Biochemist: Which surface of LexA, a putative SOS-response repressor from Bradyrhizobium, does this nanobody cover? Both chains are numbered sequentially, without an antibody scheme.

Target: MNQMSDKAAPGFTPKQGQYLAFIDAYTRVNRRPPAERDIKHYFGVTPPTVHQMILTLERAGFICRTPGASRSIQVLVAPEDLPILQDHYQPVKTSVSRY

Starting nanobody: EVQLVESGGGLVQAGGSLRLFCAASGFISSFYLVAWLRQAPGKRREWVAYILNDGRTNYADSVRDRFTISRDNAKNTVSLQMNSLKPEDTAIYFCAANSRPPSYPLGRDEAWDHWGQGTQVTVSS

Co-folded model of the target and the binder:
Amino acid sequence: MNQMSDKAAPGFTPKQGQYLAFIDAYTRVNRRPPAERDIKHYFGVTPPTVHQMILTLERAGFICRTPGASRSIQVLVAPEDLPILQDHYQPVKTSVSRY
Amino acid sequence: EVQLVESGGGLVQAGGSLRLFCAASGFISSFYLVAWLRQAPGKRREWVAYILNDGRTNYADSVRDRFTISRDNAKNTVSLQMNSLKPEDTAIYFCAANSRPPSYPLGRDEAWDHWGQGTQVTVSS
């Protein structure tokens, strides 16, 4: 009999989960990790807000990155544990594609 | 069952150095993460250093530039070189490992599949 623990509940907040899901999705589409400016653009927040979230995720151990290197973020959470990325509140832009 | 055994703890003067070793009964290269955590008296357990299966490492801010984690696949060990030791580094140090990416913060027990019994490090002033 398989001992099932209640480990299915994630140890990250819904907001942290959205950042992790975005970093994973961006990397899969673009075949390289996002820069902080790409994360800032997607979530519509300030650069200090993005940077503080990245530091929080790193301290918790949800991501690893190479000090001093841009686009080095690796998500340490298994893909099957990531939440579905929510995009339905983003403003609609009629003339610009952004990556 | 995989067994982890720490060694190398002891009493050392502030400013001194100590090297801890974690030996595994299985293949150390089969783990996704191997880490050192520590627990000081009356404090919560915290991770201090980890090494990923691809060799990348990370450190808690409190030990960065003073501690170095290394893996030796031939000897099937992970080690922690601790330099410039301070009294606040006094703690029981644990080796821990997991075989897949966790979805819990690394300070939580749920992040780890295997634990050593711990080794005491005491830094006197």

Structural biologist: Mostly loops and the adjoining helix ends. The binder's CDR3 lies across target Gly11, Ala60 to Phe62, and Val77 to Asp81. CDR2 meets target Glu58, Cys64 and Gln74, while framework Trp47 and Asp61 hold target Arg59. All structures and binding effects here are computed predictions, not experimental findings.

Biochemist: Each trial builds on the best design so far, the parent. Tell me what L106G does to affinity.

Structural biologist: It lowers predicted affinity. In CDR3, Leu106 rests against target Gly61 and shares a backbone hydrogen bond with Ala60. Glycine could still make that bond, yet no reliable pose emerges, suggesting that the side chain's packing or its restraint on the loop matters.

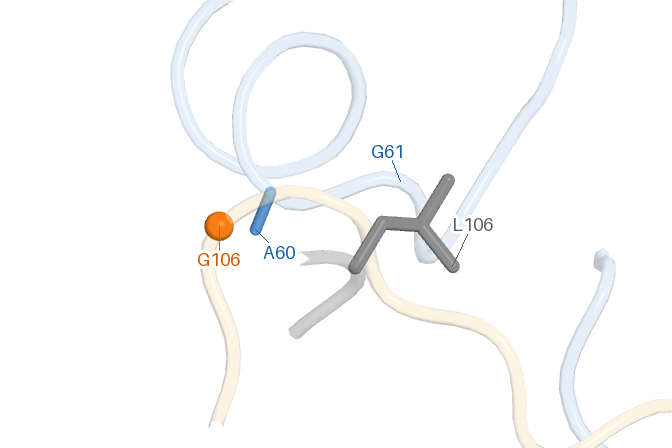
L106G overlaid on the parent's pose near target Ala60 and Gly61, with the old side chain gray, the new residue orange and the target blue. In every panel, a dashed line is a polar contact in that particular model; the description keeps to bonds found in a majority of the models.

Biochemist: Is Y50S/P102N deleterious to binding?

Structural biologist: Yes, it is predicted to be. Tyr50 in CDR2 grazes target Ile63, Cys64 and Leu76, and Pro102 in CDR3 grazes Leu76 and Val77. Small polar residues may suit this nonpolar patch poorly, but the pose is uncertain and the two effects can't be separated.

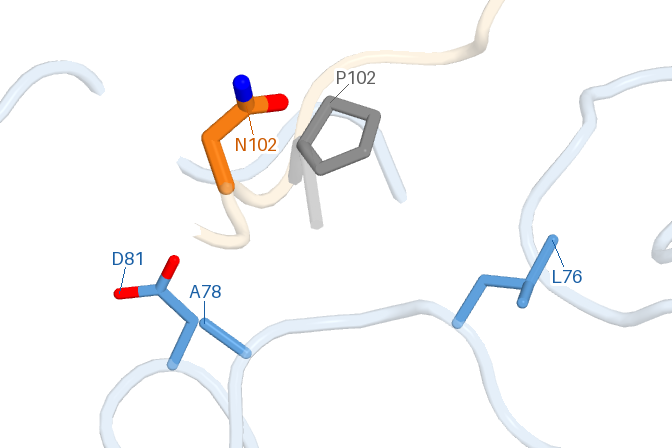
P102N beside target Leu76, Ala78 and Asp81.

Biochemist: Imagine the parent with only Y104R. How would its affinity compare?

Structural biologist: Lower, as modelled. CDR3's Tyr104 lightly contacts target Lys7 to Ala9, Gly11 and Phe62. Arginine removes a ring and may bring positive charge near that lysine, though without a dependable pose this is conjecture.

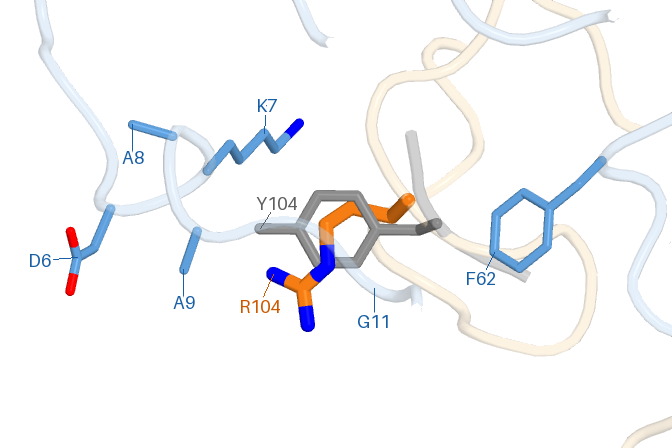
Y104R overlaid on the parent's pose near target Lys7, Ala8 and Phe62.

Biochemist: What does S103R do to affinity?

Structural biologist: It leaves predicted affinity about unchanged, so the parent stays. CDR3's Ser103 touches target Asp81 and bonds backbone to backbone with Gly11. Arginine adds a salt bridge to Asp81 but loses the Gly11 bond, and binder Trp47 stops packing against target Arg59. Gain and loss may cancel.

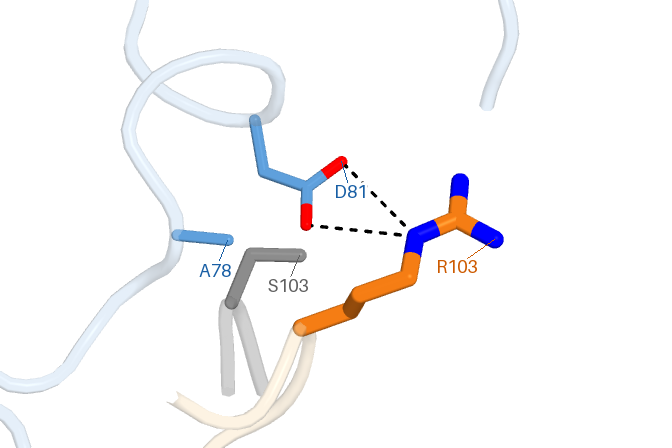
S103R near target Ala78 and Asp81, with the parent overlaid on the new pose.

Biochemist: Does Y50V harm binding?

Structural biologist: Yes, the prediction is weaker binding, with no trustworthy pose. Valine is nonpolar but short, so hydrophobicity alone seems unable to replace tyrosine's reach toward target Ile63, Cys64 and Leu76.

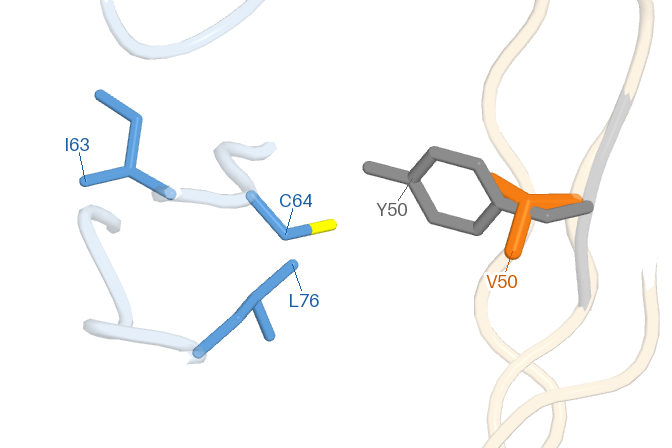
Y50V overlaid on the parent's pose near target Ile63, Cys64 and Leu76.

Biochemist: Suppose the only difference is S103Y. How does affinity compare?

Structural biologist: It is predicted to be higher, and this becomes the parent. Tyrosine keeps serine's contacts with target Gly11 and Asp81, lies along Lys7 to Pro10, and hydrogen-bonds to the Ala8 backbone. Its broad ring probably gives that loop a surface to settle against. Binder Pro102 and Pro105 also gain packing against target Leu76 and Ala60, respectively.

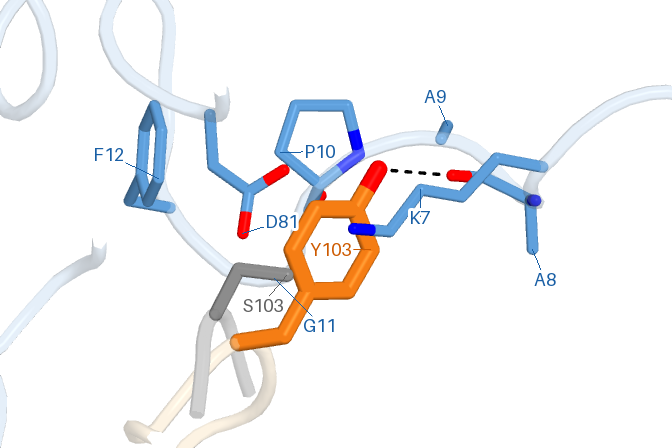
S103Y with target Lys7 to Phe12 and Asp81.

Biochemist: Tell me what Y103S/Y104G does to affinity.

Structural biologist: It lowers predicted affinity sharply, leaving no reliable pose. Both rings facing the target's N-terminal loop are gone, and glycine may loosen CDR3, but each substitution's share is unknown.

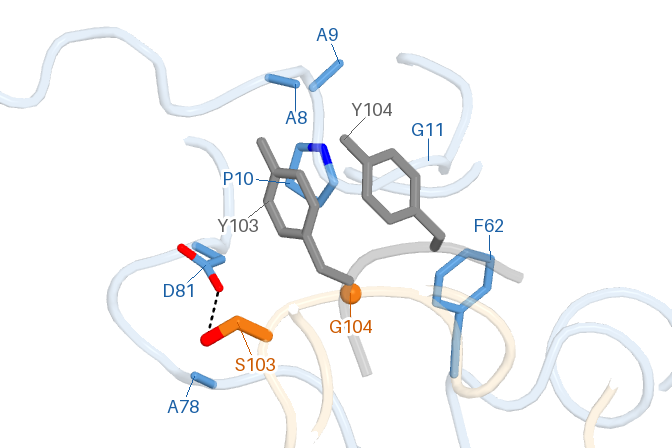
Y103S/Y104G near target Ala8 to Gly11, Phe62 and Asp81.

Biochemist: Is P105G deleterious?

Structural biologist: No, it is modelled as neutral, and it isn't kept. CDR3's Pro105 sits against target Gly11, Ala60 and Phe62, whereas glycine only brushes the last two. Binder Tyr104 gains packing against target Ala8, which may compensate.

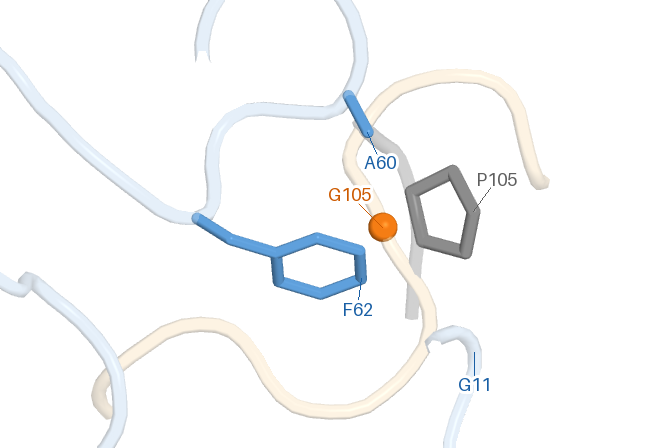
P105G beside target Gly11, Ala60 and Phe62.

Biochemist: Picture the parent with just P102Y. How would it bind?

Structural biologist: Far more weakly, by prediction. Pro102 fits against target Leu76, and the tyrosine variant can't be placed with confidence. The large ring may lack room, or the loop may need proline's rigidity.

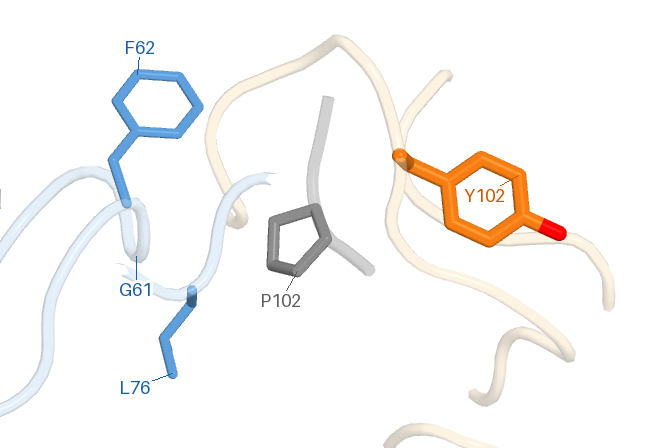
P102Y overlaid on the parent's pose near target Gly61, Phe62 and Leu76.

Biochemist: What does L106I do to affinity?

Structural biologist: It lowers computed affinity. Leucine contacts target Ala60 and Gly61, while isoleucine gives no dependable pose. They are the same size, so branching next to the backbone may be the difficulty.

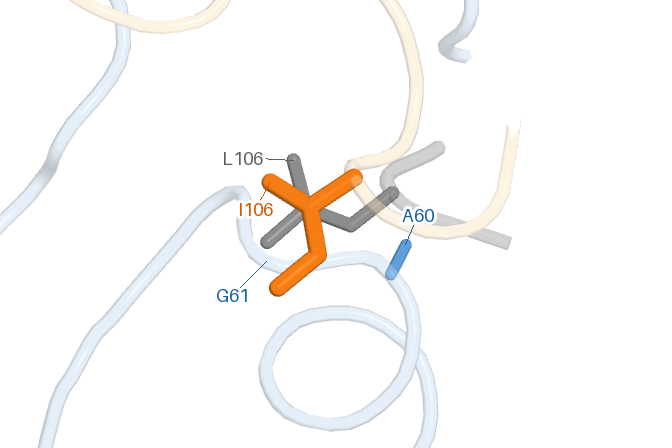
L106I beside target Ala60 and Gly61.

Biochemist: Is L106V deleterious to binding?

Structural biologist: Yes, predicted binding weakens. Valine keeps the backbone bond to target Ala60 and the packing against Gly61, but binder Tyr103 loses its packing against target Lys7 and Ala8. Leucine's shape may help position the rest of CDR3.

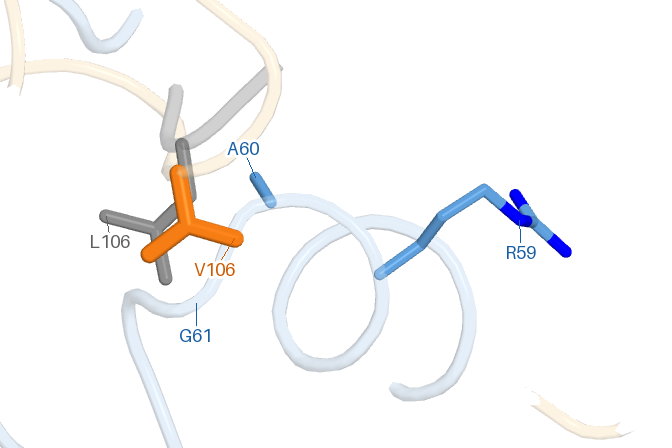
L106V beside target Arg59, Ala60 and Gly61.

Biochemist: Imagine a version differing only by L52F/Y104H. How would affinity compare?

Structural biologist: Much lower in the prediction, with the pose unresolved. CDR2's Leu52 leans on target Leu76, and binder Tyr104 skims the target around Ala8 and Phe62. Phenylalanine could crowd the first site, or histidine could be too polar for the second.

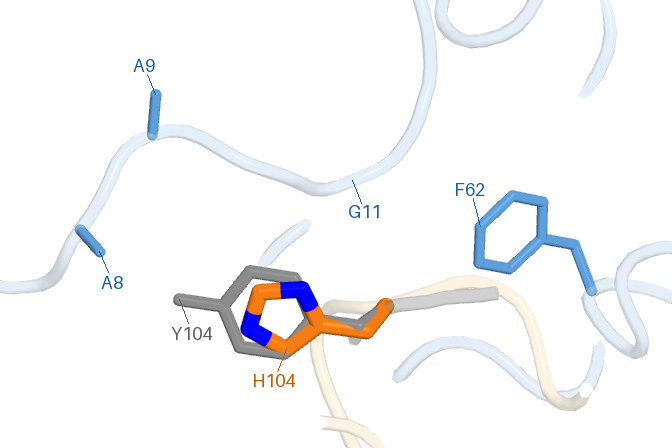
Y104H overlaid on the parent's pose near target Ala8, Ala9, Gly11 and Phe62.

Biochemist: Tell me what Y50Q does to affinity.

Structural biologist: It greatly lowers expected affinity and gives no credible pose. In this parent, Tyr50 presses against target Leu76. Glutamine, like serine and valine, lacks the flat aromatic face that this patch appears to prefer.

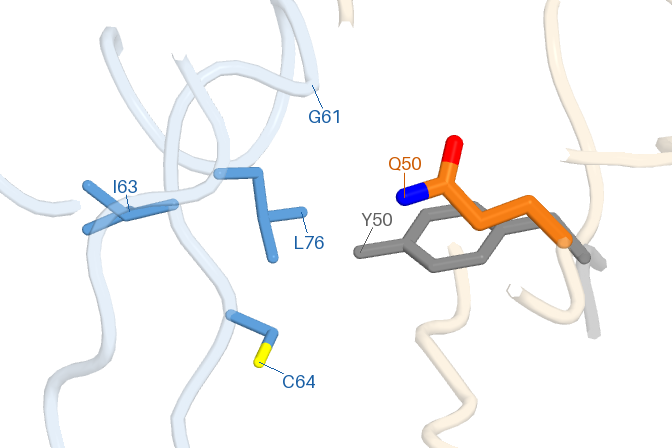
Y50Q near target Ile63, Cys64 and Leu76.

Biochemist: Is P101R deleterious to binding?

Structural biologist: No, it is predicted to be advantageous, and it is carried forward. CDR3's Pro101 packs against target Ala78 alone. Arginine extends along Leu76, Val77 and Ala78 and hydrogen-bonds to the target backbone at Val75, Leu76 and Val77. The benefit probably comes from its long chain and its donors for exposed carbonyls, since no salt bridge appears.

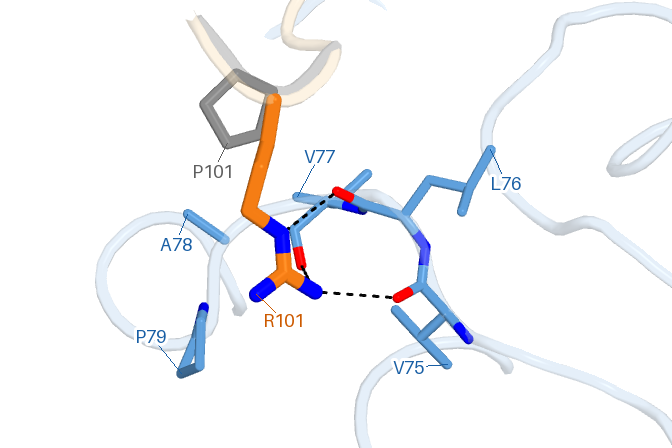
P101R alongside target Val75 to Pro79.

Biochemist: Suppose that parent takes R56N/Y104F. How does affinity compare?

Structural biologist: Predicted affinity is higher, and both substitutions are kept. In CDR2, Asn56 retains arginine's hydrogen bond to target Gln74, but gives up packing there and a bond to the Ser72 backbone. Phe104 touches the target only lightly, as tyrosine does. Meanwhile, binder Asp54 gains a hydrogen bond to target Gln74, and binder Tyr50 bonds to the target's Ile63 backbone and packs against Cys64. CDR2 may be seating better, but neither substitution can take the credit alone.

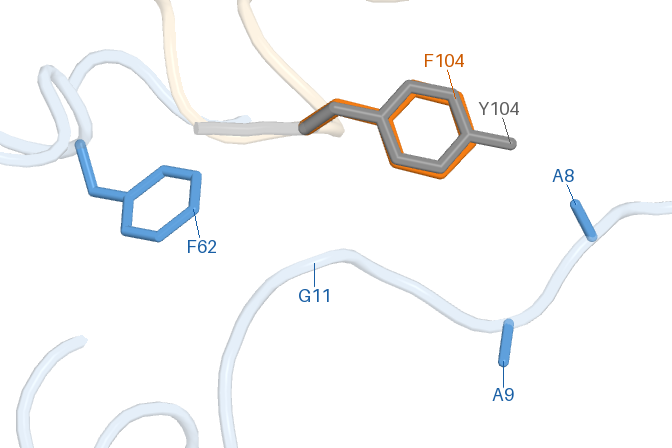
Y104F near target Ala8, Ala9, Gly11 and Phe62.

Biochemist: What does P102I do to affinity?

Structural biologist: It lowers modelled affinity. Isoleucine keeps proline's contact with target Leu76, adds a backbone hydrogen bond there and reaches Phe62, while binder Tyr50 loses its bond to target Ile63. The contacts don't readily explain the drop; losing proline's constraint may contribute.

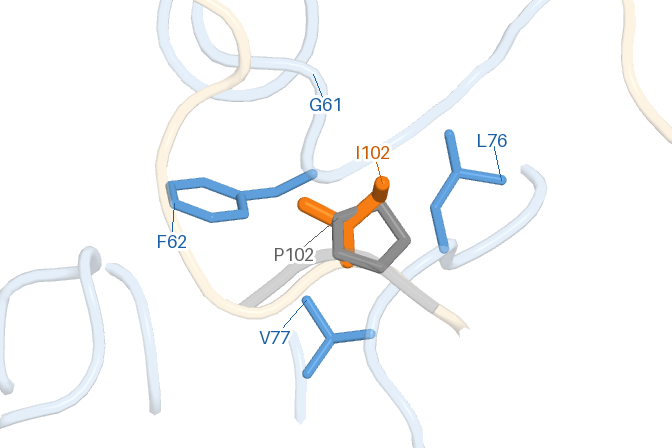
P102I among target Gly61, Phe62, Leu76 and Val77.

Biochemist: Does Y32F/Y103S harm binding?

Structural biologist: Yes, the predicted loss is large. In CDR1, Phe32 packs against target Leu76, which tyrosine only grazes. Ser103 hydrogen-bonds to target Asp81 but lets go of Lys7 to Gly11. Binder Arg101 also loses its bonds to target Leu76 and Val77, and binder Pro102 its packing against Leu76.

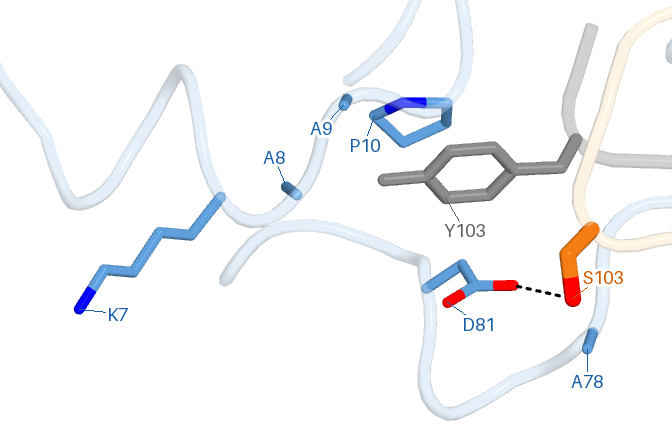
Y103S, from the paired substitution, near target Lys7 to Pro10, Ala78 and Asp81.

Biochemist: Imagine Y103S alone. How would affinity compare with the parent's?

Structural biologist: Far lower, as computed. Serine again bonds to target Asp81 and abandons the N-terminal loop. New packing of binder Tyr32 against target Leu76, and binder Arg101 against target Pro79, doesn't make up for it. Removing this tyrosine is enough for a large predicted loss.

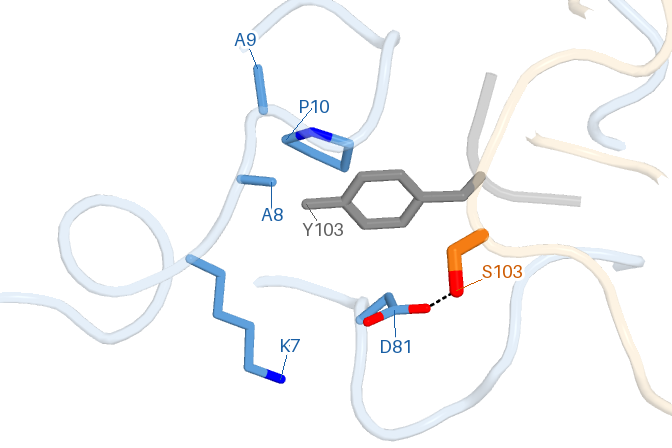
Y103S near target Lys7 to Pro10 and Asp81.

Biochemist: Tell me what L52H does to affinity.

Structural biologist: It lowers predicted affinity steeply, and no convincing pose remains. Leu52 nestles against target Cys64 and Leu76, where a rigid, polar ring probably fits less well than an aliphatic chain.

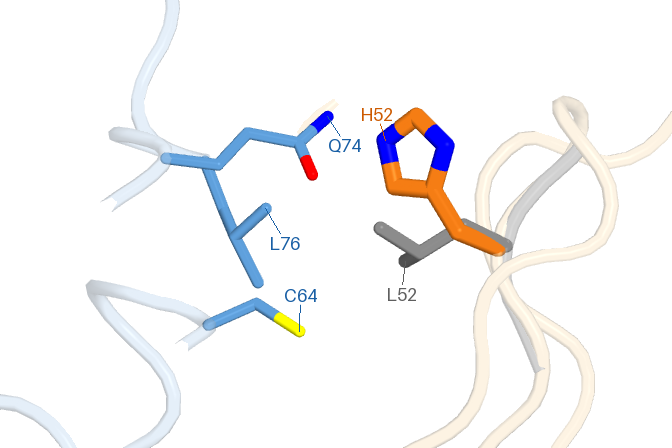
L52H overlaid on the parent's pose near target Cys64, Gln74 and Leu76.

Biochemist: Which design comes out best overall?

Structural biologist: The one carrying R56N/P101R/S103Y/Y104F. It is predicted to bind far better than the starting nanobody, and its interface is modelled with confidence.

Final nanobody: EVQLVESGGGLVQAGGSLRLFCAASGFISSFYLVAWLRQAPGKRREWVAYILNDGNTNYADSVRDRFTISRDNAKNTVSLQMNSLKPEDTAIYFCAANSRRPYFPLGRDEAWDHWGQGTQVTVSS

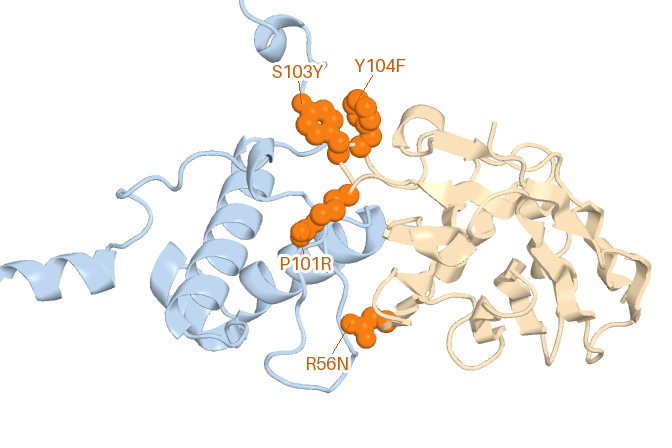
The final complex, with the target pale blue, the binder pale orange and the side chains that differ from the start as orange spheres.

Biochemist: So what does this target want from a binder?

Structural biologist: The predictions favor side chains that lie along its loops and bond to exposed backbone. In CDR3, that means Tyr103 against target Lys7 to Gly11, and Arg101 along target Val75 to Ala78. Around target Cys64 and Leu76, they favor a nonpolar cover from the binder: aromatic Tyr50, aliphatic Leu52 and compact Pro102. Binder Leu106 suits target Ala60 and Gly61.

Polar contacts complete the modelled site. Binder Asp54 and Asn56 bond to target Gln74, binder Trp47 and Asp61 hold target Arg59, and binder Asn58 and Arg64 engage target Glu58. None of these is tested singly, and Asn56 is favored only together with Phe104.

Biochemist: And what should a designer avoid?

Structural biologist: The predictions disfavor serine at binder position 103, arginine at 104, histidine at 52 and loss of the ring at 50. Every replacement tried for Pro102 or Leu106 also fares worse, even when the local contacts survive, whereas Pro105 tolerates glycine. An extra contact or salt bridge is no assurance of better predicted binding when the interface gives something up elsewhere.